The starting design is a 78-residue minibinder that rests its first and third helices against a largely helical target, a DUF2383 domain-containing protein from Actinomycetota. All structures and binding effects described here are inferred by computation, and none has been measured.

Target sequence: MSADAVNPRRELLEAFAEGIDRIGEALADLGAAYELLDETSGEHLEAQLFRPVQAAYGRSQRAHNDFAERVGLPTRSFTAPGGGAPSRGVTGLVAAALDSIEQGDDTLVSLQDSMMLVELGDRELRSAVAEVRRHLDEAVKHAGPFLSTLGR

Starting design: SLLGLDFTKKTPESIKRNLHVIREYFNLWQGQEAGEDPELDEALIEAIQRALAAKYFEPKHQRQLQGYLDDVLERVAQ

Predicted structure:
């Protein structure tokens, strides 16, 4: 029963980790965009996009591992990947980051809507997922205004 | 160093790696509550202060790390 056994909480954590990995990809792409920007535009990207996504990434990793420990499952290390190629340009990298944020958020919405968080999770994990989604939403709200300033 | 970072080697690869490591530990730090991991607080403060004192990174990265340091110091002071 070991390797083939269905473990619903392990499946919950695996799905959550997929969302976390999407957030890490977004952070990496924003980091790559930051490297291309001058000091002033870089400060704006950092404050409006990078820092909210960074907060979501850190909080989600902690929520994942705290829940794993509470239910006696293995924790996992998360490492943001390398960002996209600089030839994509700032606009291309920000667009890719927003796509990864959307994919990450869709995963979290699926966990909330499918009752997995209610039936298999706990209060702290549900609260953390909601908090992570608020951070992602903050970044998304700022993306249009940020990109608009680059066109000027 | 507490994070195992060495700011004496200034090859492009070493600079990139050191920045990545600091960002990864700051990511973890942001997920914590105040006082939850004092050793991580101290490790970030120590590593960032050394990097800033050495002027190890380019100016924009030094400014970013100053922001991280300010956040950690502010939370520790609570």
């Amino acid at each position: 029963m070991s390797a083939d056994a269905v473990n619903p909480r392990r499946e919950l954590l695996e799905a959550f980790a997929e969302g976390i990995d999407r957030i890490g990809e977004a952070l990496a792409d924003l980091g790559a965009a930051y490297e291309l920007l001058d000091e002033t535009s870089g400060e704006h990207l950092e404050a409006q996009l990078f820092r909210p996504v960074q907060a979501a990434y850190g909080r989600s990793q902690r929520a994942h591992n705290d829940f794993a420990e509470r239910v006696g499952l293995p924790t996992r290390s998360f490492t943001a990947p390398g960002g996209g190629a600089p030839s994509r340009g700032v606009t291309g990298l920000v667009a890719a980051a927003l796509d990864s944020i959307e994919q990450g958020d869709d995963t979290l919405v699926s966990l909330q809507d499918s009752m997995m968080l209610v039936e298999l999770g706990d209060r702290e994990l549900r609260s953390a997922v909601a908090e992570v989604r608020r951070h992602l939403d903050e970044a998304v709200k700022h993306a249009g205004p940020f990109l608009s300033t680059l066109g000027r | 160093s507490l994070l195992g970072l060495d700011f004496t080697k200034k090859t492009p690869e070493s600079i990139k790696r050191n920045l990545h490591v600091i960002r990864e530990y700051f990511n973890l730090w942001q997920g914590q509550e105040a006082g939850e991991d004092p050793e991580l607080d101290e490790a970030l403060i120590e590593a960032i202060q050394r990097a800033l004192a050495a002027k190890y990174f380019e100016p924009k990265h030094q400014r970013q790390l100053q922001g991280y340091l300010d956040d950690v110091l502010e939370r520790v002071a609570q």

From the binder's first helix, Phe26, Asn27 and Gln30 gather around target Gln54, while Arg23 pairs with target Glu35 and Glu24 lies against target Thr79. In the following loop, Glu36 pairs with target Arg62 but sits near the like charge of target Asp66. The third helix sets Lys60 and His61 against target Tyr34, Arg63 and Gln64 against an acidic stretch, Tyr68 against target Gln54, and Asp71 against target Arg51. Each variant is made from, and compared with, the best design so far, called the template.

## Position 24

The first variant has arginine in place of Glu24, which rests on Thr79 in a target loop. For binding to the target, the mutation is predicted to be detrimental. The variant cannot be placed on the target with confidence, so any role for the reversed charge remains conjecture.

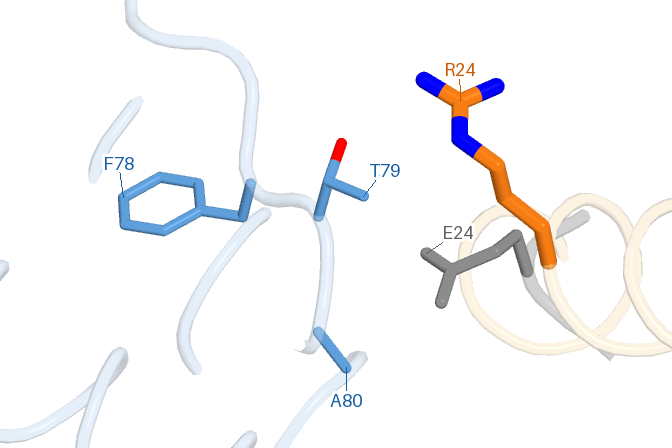
Arginine in place of Glu24 near target Phe78, Thr79 and Ala80, with the old side chain gray, the new one orange and the target's residues blue. Here and below, any dashes link polar atoms that lie close in one sampled model; the discussion ignores those that don't recur across predictions.

## Methionine at 30

Methionine goes in place of Gln30, which lies against target Gln54 and Ala55. The mutation greatly boosts predicted affinity, and this variant becomes the template. Methionine touches the same residues, while binder His20 gains a hydrogen bond to target Thr79 and binder Leu28 meets target Gln61. A flexible, nonpolar chain may cover this patch without the cost of taking an amide out of water.

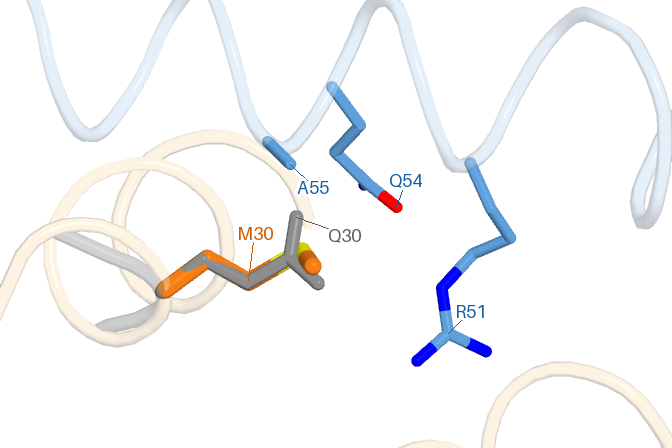
Methionine in place of Gln30, with target Arg51, Gln54 and Ala55.

## Arginine at 30

Arginine is tried in place of Met30, over the same two target residues. Modeling suggests that the binder loses much of its affinity. Arginine donates a hydrogen bond to target Gln54 but brings positive charge close to target Arg51, a likely source of repulsion. The recently acquired contacts of binder His20 and Leu28 disappear.

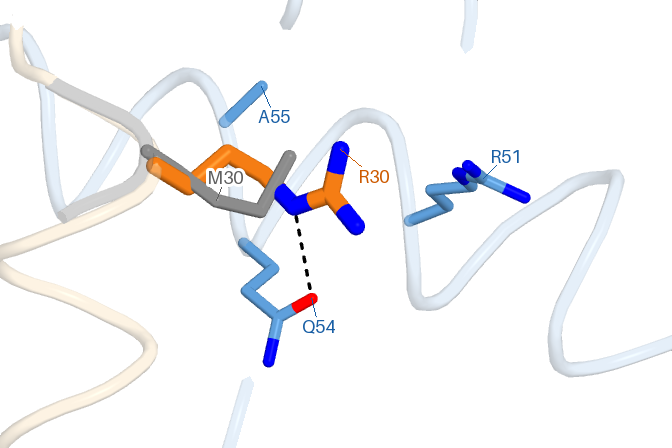
Arginine in place of Met30, with target Arg51, Gln54 and Ala55.

## Position 63

This variant has histidine in place of Arg63, which lies along target Glu39 and forms a salt bridge with it. When the mutation is modeled, the complex is destabilized. Histidine hydrogen-bonds to target Glu43 instead. Shorter and mostly uncharged, it probably complements this acidic surface less well.

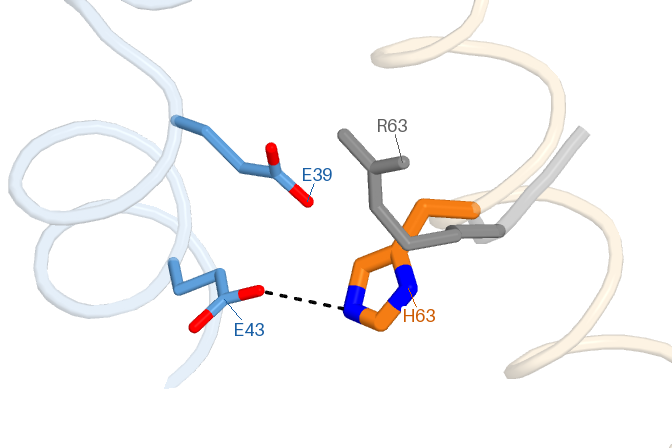
Histidine in place of Arg63, with target Glu39 and Glu43.

## Position 15

Proline goes in place of Ile15, a first-helix residue with no lasting target contact. Against the template, the mutation is predicted to leave binding essentially unchanged, and it is not kept. Proline also stays clear of the target, although binder Leu28 loses touch with target Gln61. Proline often disrupts helices, but a position near the start of one may tolerate it.

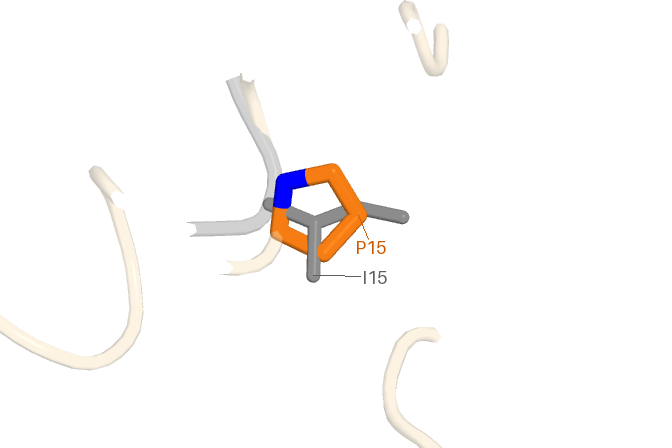
Proline in place of Ile15, with no target residue near enough to draw.

## Position 32

The binder's loop is modified with serine in place of Gln32, which only grazes target Arg62. Predicted affinity rises, and the variant becomes the template. Serine sits against that arginine, which also gains a salt bridge with binder Asp37 and trades a hydrogen bond to the backbone of binder Gly31 for one to that of Leu28. The smaller side chain may let the loop settle around it.

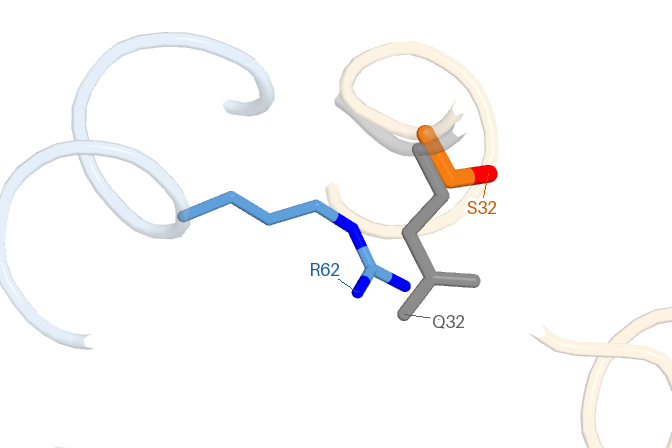
Serine in place of Gln32, with target Arg62.

## Valine at 30

Valine goes in place of Met30, still lying on target Gln54 and Ala55. For binding, the mutation is expected to be detrimental. Valine keeps both contacts, but binder His20 and Glu24 lose their hydrogen bonds to target Thr79. Nonpolar character alone seems insufficient, perhaps because a short, branched side chain reaches less far and suits a helix poorly.

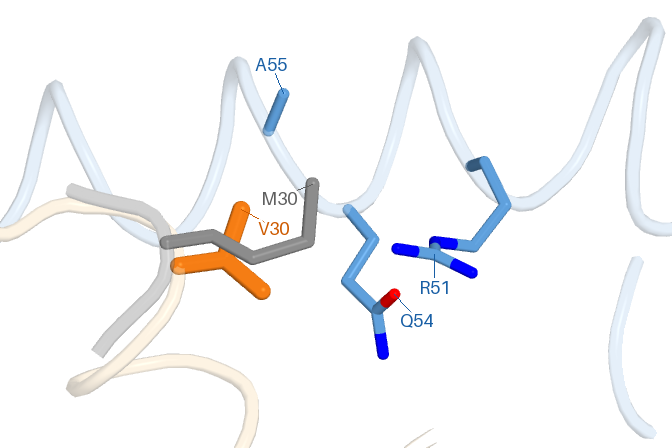
Valine in place of Met30, with target Arg51, Gln54 and Ala55.

## Positions 37 and 64

This variant combines glutamate in place of Asp37, a salt-bridge partner of target Arg62, with lysine in place of Gln64, which touches target Tyr34 and hydrogen-bonds to target Glu46. The pair severely compromises predicted affinity. Lysine forms a salt bridge with Glu46 and reaches target Phe50, but the new glutamate finds no steady partner. The binder's first helix also loses its bonds to target Glu35 and Thr79. These losses may outweigh the new bridge, though neither mutation can be blamed alone.

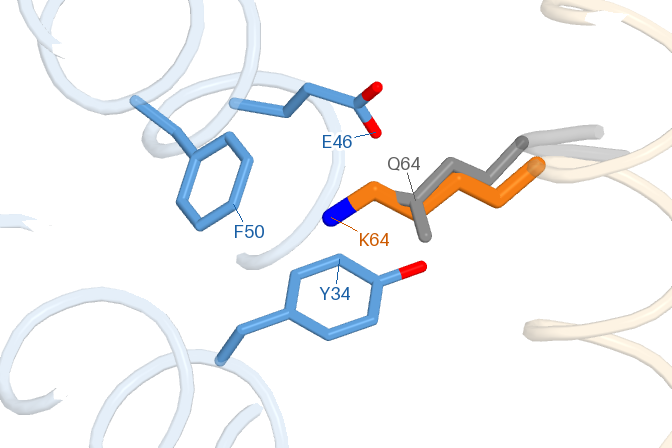
Lysine in place of Gln64, with target Tyr34, Glu46 and Phe50.

## Positions 32 and 60

Methionine in place of Ser32, which rests on target Arg62, accompanies arginine in place of Lys60, which lies on target Tyr34 and hydrogen-bonds to the target backbone. Modeling suggests that the binder loses affinity. Arginine preserves most of the lysine's contacts, whereas methionine scarcely reaches Arg62, which loses its bonds to binder Leu28 and Asp37. This fits a preference for a small residue at 32, but the two effects are not separated.

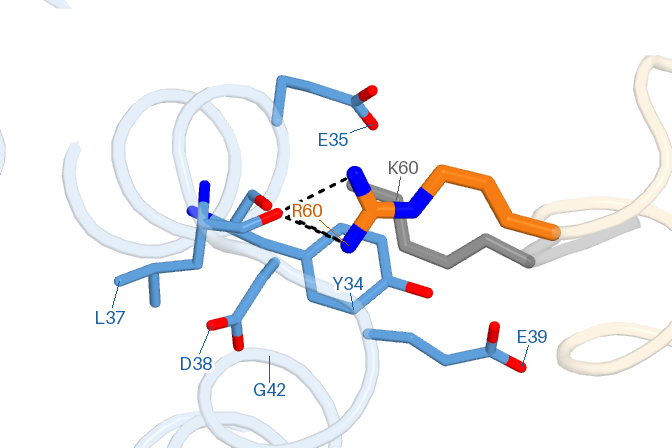
Arginine in place of Lys60, with target Tyr34, Glu35, Leu37 and Glu39.

## Position 71

Glutamate goes in place of Asp71, which forms a salt bridge with target Arg51. In the model, the complex is destabilized. The bridge survives, but several other contacts lapse, including that of binder Phe26 with Arg51. The extra methylene may hold the arginine in a less favorable position.

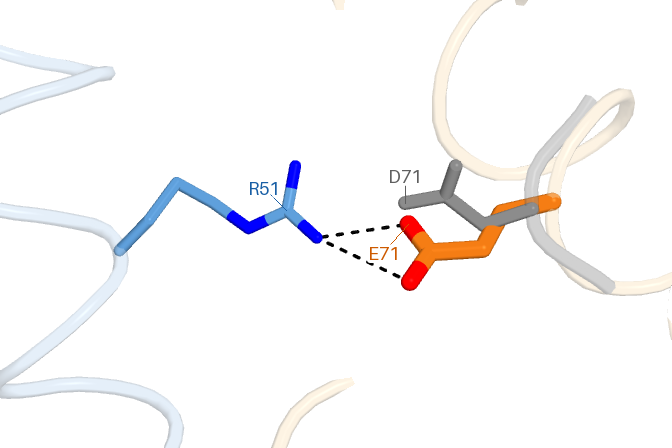
Glutamate in place of Asp71, with target Arg51.

## Positions 30 and 71

Glutamate in place of Asp71, opposite target Arg51, is now joined by glutamine in place of Met30, over target Gln54 and Ala55. Against the template, the pair is predicted to make a much poorer binder. Both new residues keep those partners, but the hydrogen bonds to target Thr79 are lost. Since the glutamate alone costs less, glutamine probably adds to the penalty in this template.

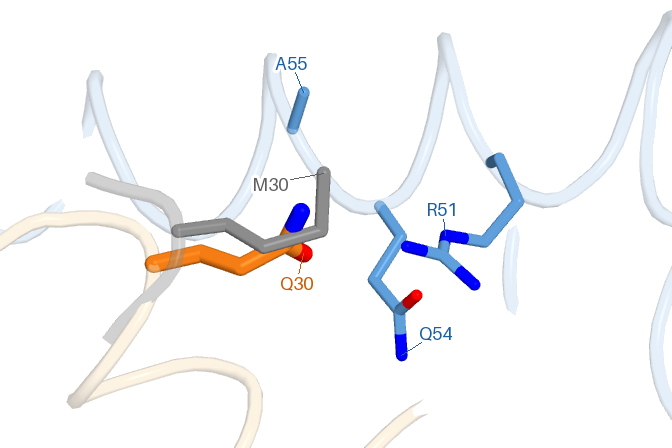
Glutamine in place of Met30, with target Arg51, Gln54 and Ala55.

## Glutamate at 30

The binder next receives glutamate in place of Met30, again at target Gln54 and Ala55. Its predicted affinity falls steeply. Glutamate forms a salt bridge with target Arg51 but no longer lies against Gln54. With both signs of charge faring badly here, the price of partly burying a charge may exceed what pairing returns.

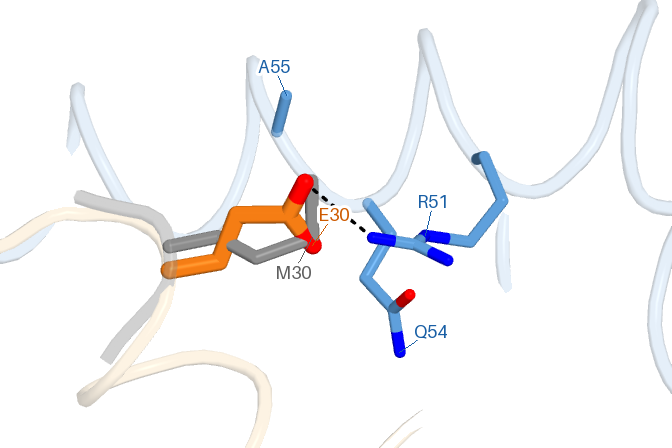
Glutamate in place of Met30, with target Arg51, Gln54 and Ala55.

## Position 31

Threonine goes in place of Gly31, which lightly brushes target Gly58, Arg59 and Arg62. For binding, the mutation is predicted to be highly detrimental. No reliable bound arrangement emerges, so the explanation is tentative: the helices may pass too closely for a branched side chain, or the end of the binder's helix may need glycine's flexibility.

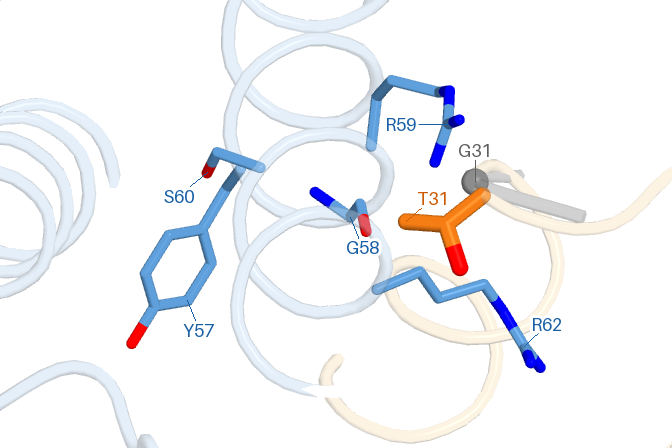
Threonine in place of Gly31, laid onto the template's pose, with target Gly58, Arg59 and Arg62.

## Position 28

This variant has phenylalanine in place of Leu28, which rests on target Gln61 and Arg62 and bonds to the latter through its backbone. The mutation compromises predicted affinity. All these contacts persist, so they do not explain the loss, though a rigid ring may fit less comfortably.

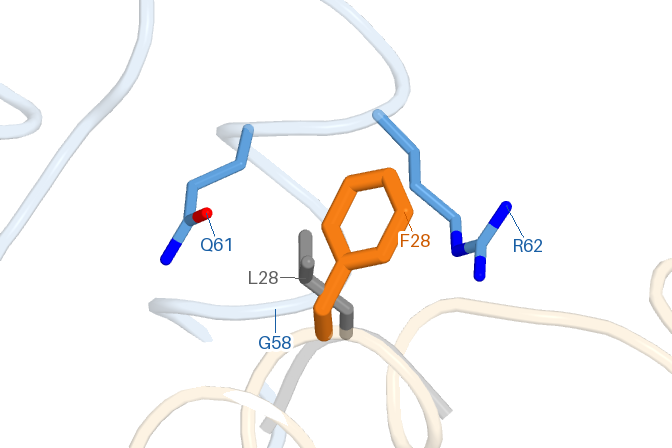
Phenylalanine in place of Leu28, with target Gly58, Gln61 and Arg62.

## Position 26

Aspartate goes in place of Phe26, which in this template lies against target Arg51. Modeling suggests that the binder retains about the same affinity, and the template stands. Aspartate forms a salt bridge with Arg51 and a hydrogen bond to target Gln54, while binder Tyr68 shifts its hydrogen bond from Gln54 to target Glu46. The polar gains appear to balance the loss of the ring.

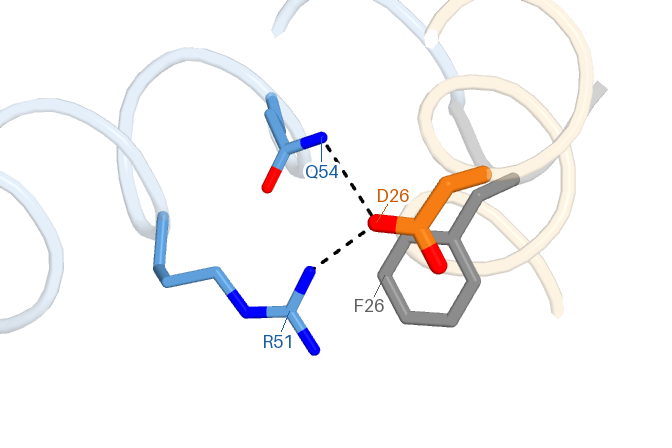
Aspartate in place of Phe26, with target Arg51 and Gln54.

## Positions 23 and 27

Histidine in place of Arg23, which pairs with target Glu35, is combined with alanine in place of Asn27, which hydrogen-bonds to target Gln54 and touches target Tyr57. When the pair is modeled, the complex is stabilized, and the variant becomes the template. Histidine lies against target Phe50 and bonds through its backbone to Gln54, on which alanine now rests. Smaller side chains may let the helix sit closer, although the credit cannot be divided between them.

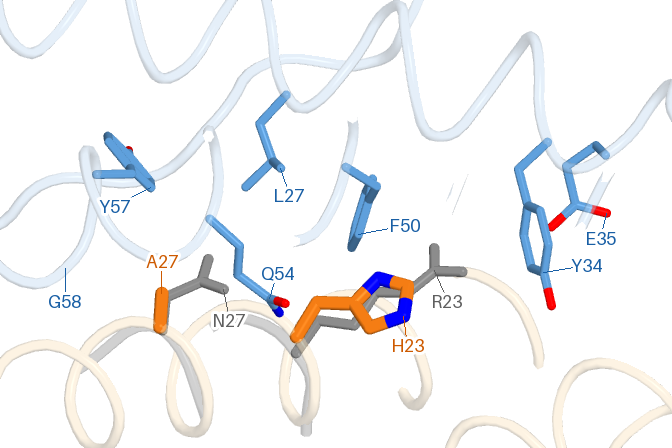
Histidine in place of Arg23 and alanine in place of Asn27, with target Glu35, Phe50, Gln54 and Tyr57.

## Position 27

Phenylalanine goes in place of Ala27, which rests on target Gln54. Against the template, it is predicted to leave a far poorer binder. The ring reaches the target's Leu27 and Tyr57 as well, but binder His20, His23 and Met30 each lose a contact. Its bulk probably props the helices apart.

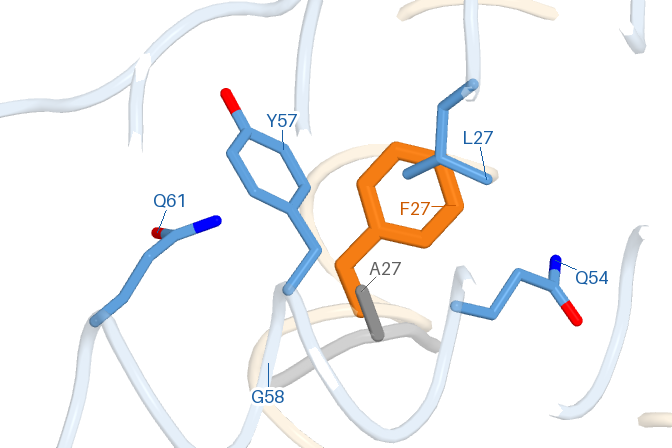
Phenylalanine in place of Ala27, with target Leu27, Gln54 and Tyr57.

## Positions 23 and 28

The binder is modified with tyrosine in place of His23, which lies on target Phe50, and serine in place of Leu28, which lies on target Gln61 and Arg62. Predicted affinity holds roughly steady, and neither mutation is kept. Tyrosine reproduces the histidine's contacts, while serine gives up leucine's packing, keeps the backbone bond and adds a hydrogen bond to Arg62. Both may be tolerated, or their effects may cancel.

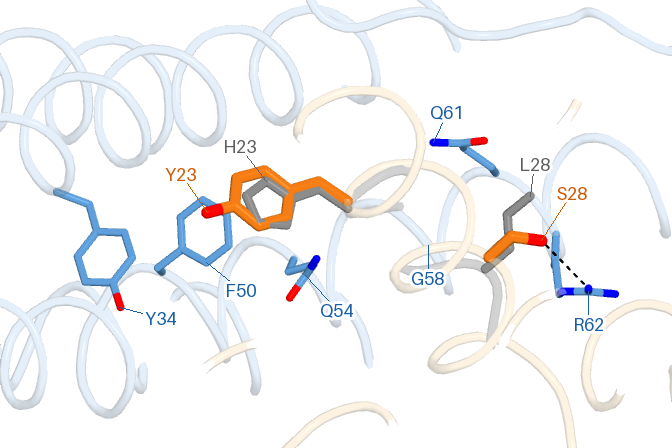
Tyrosine in place of His23 and serine in place of Leu28, with target Phe50, Gln54, Gln61 and Arg62.

## Glutamine at 30

Glutamine goes in place of Met30, which now touches target Arg51 as well as Gln54 and Ala55. For binding, the mutation is predicted to be about neutral, and methionine stays. Glutamine keeps the latter two contacts and hydrogen-bonds to the backbone of Arg51. Methionine's earlier advantage thus seems to depend on context; the changes at 23 and 27 may position the helix so that the amide finds a partner.

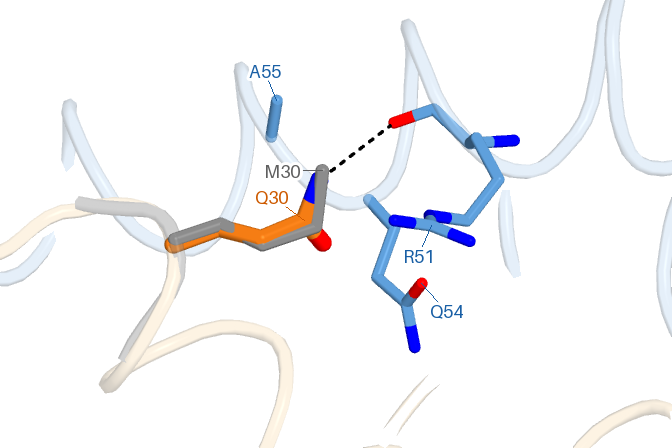
Glutamine in place of Met30, with target Arg51, Gln54 and Ala55.

## The resulting design and the target's preferences

The best design carries histidine in place of Arg23, alanine in place of Asn27, methionine in place of Gln30 and serine in place of Gln32. It is predicted to bind far better than the starting design, and its interface is modeled with confidence.

Final design: SLLGLDFTKKTPESIKRNLHVIHEYFALWMGSEAGEDPELDEALIEAIQRALAAKYFEPKHQRQLQGYLDDVLERVAQ

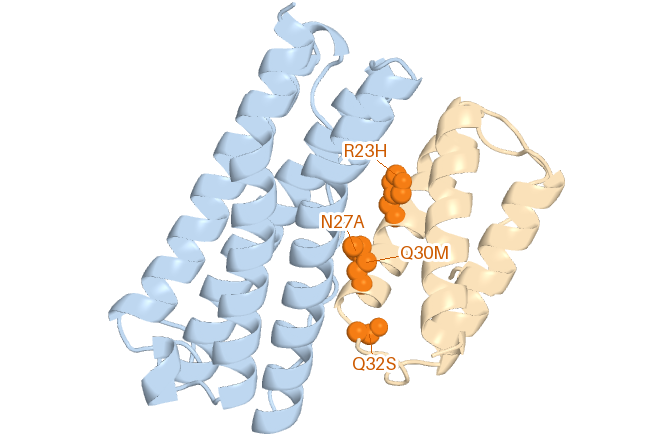
The final complex, with the target pale blue, the binder pale orange and the side chains that differ from the start as orange spheres.

The predictions favor a first helix that fits closely along the target from Phe50 to Arg62. This means small residues at binder positions 27 and 32, glycine at 31, and a ring at 23 against target Phe50. Position 30 prefers a long, unbranched, uncharged side chain: methionine serves throughout, and glutamine matches it only after the changes at 23 and 27. Position 26 accepts phenylalanine or aspartate beside target Arg51.

Around this center, the predictions favor keeping Glu24 by the target's Thr79 loop, Asp37 at target Arg62, Asp71 at target Arg51 and Arg63 at target Glu39. Binder Lys60 and Gln64 hold the surface around target Tyr34 and Glu46, though each is varied only alongside another mutation. The changes to avoid are charge or a short branch at 30, a large ring at 27 or 28, threonine at 31 and a longer acid at 71. On this surface, a new salt bridge or a wider contact does not by itself improve predicted binding, especially when neighboring residues lose their hold.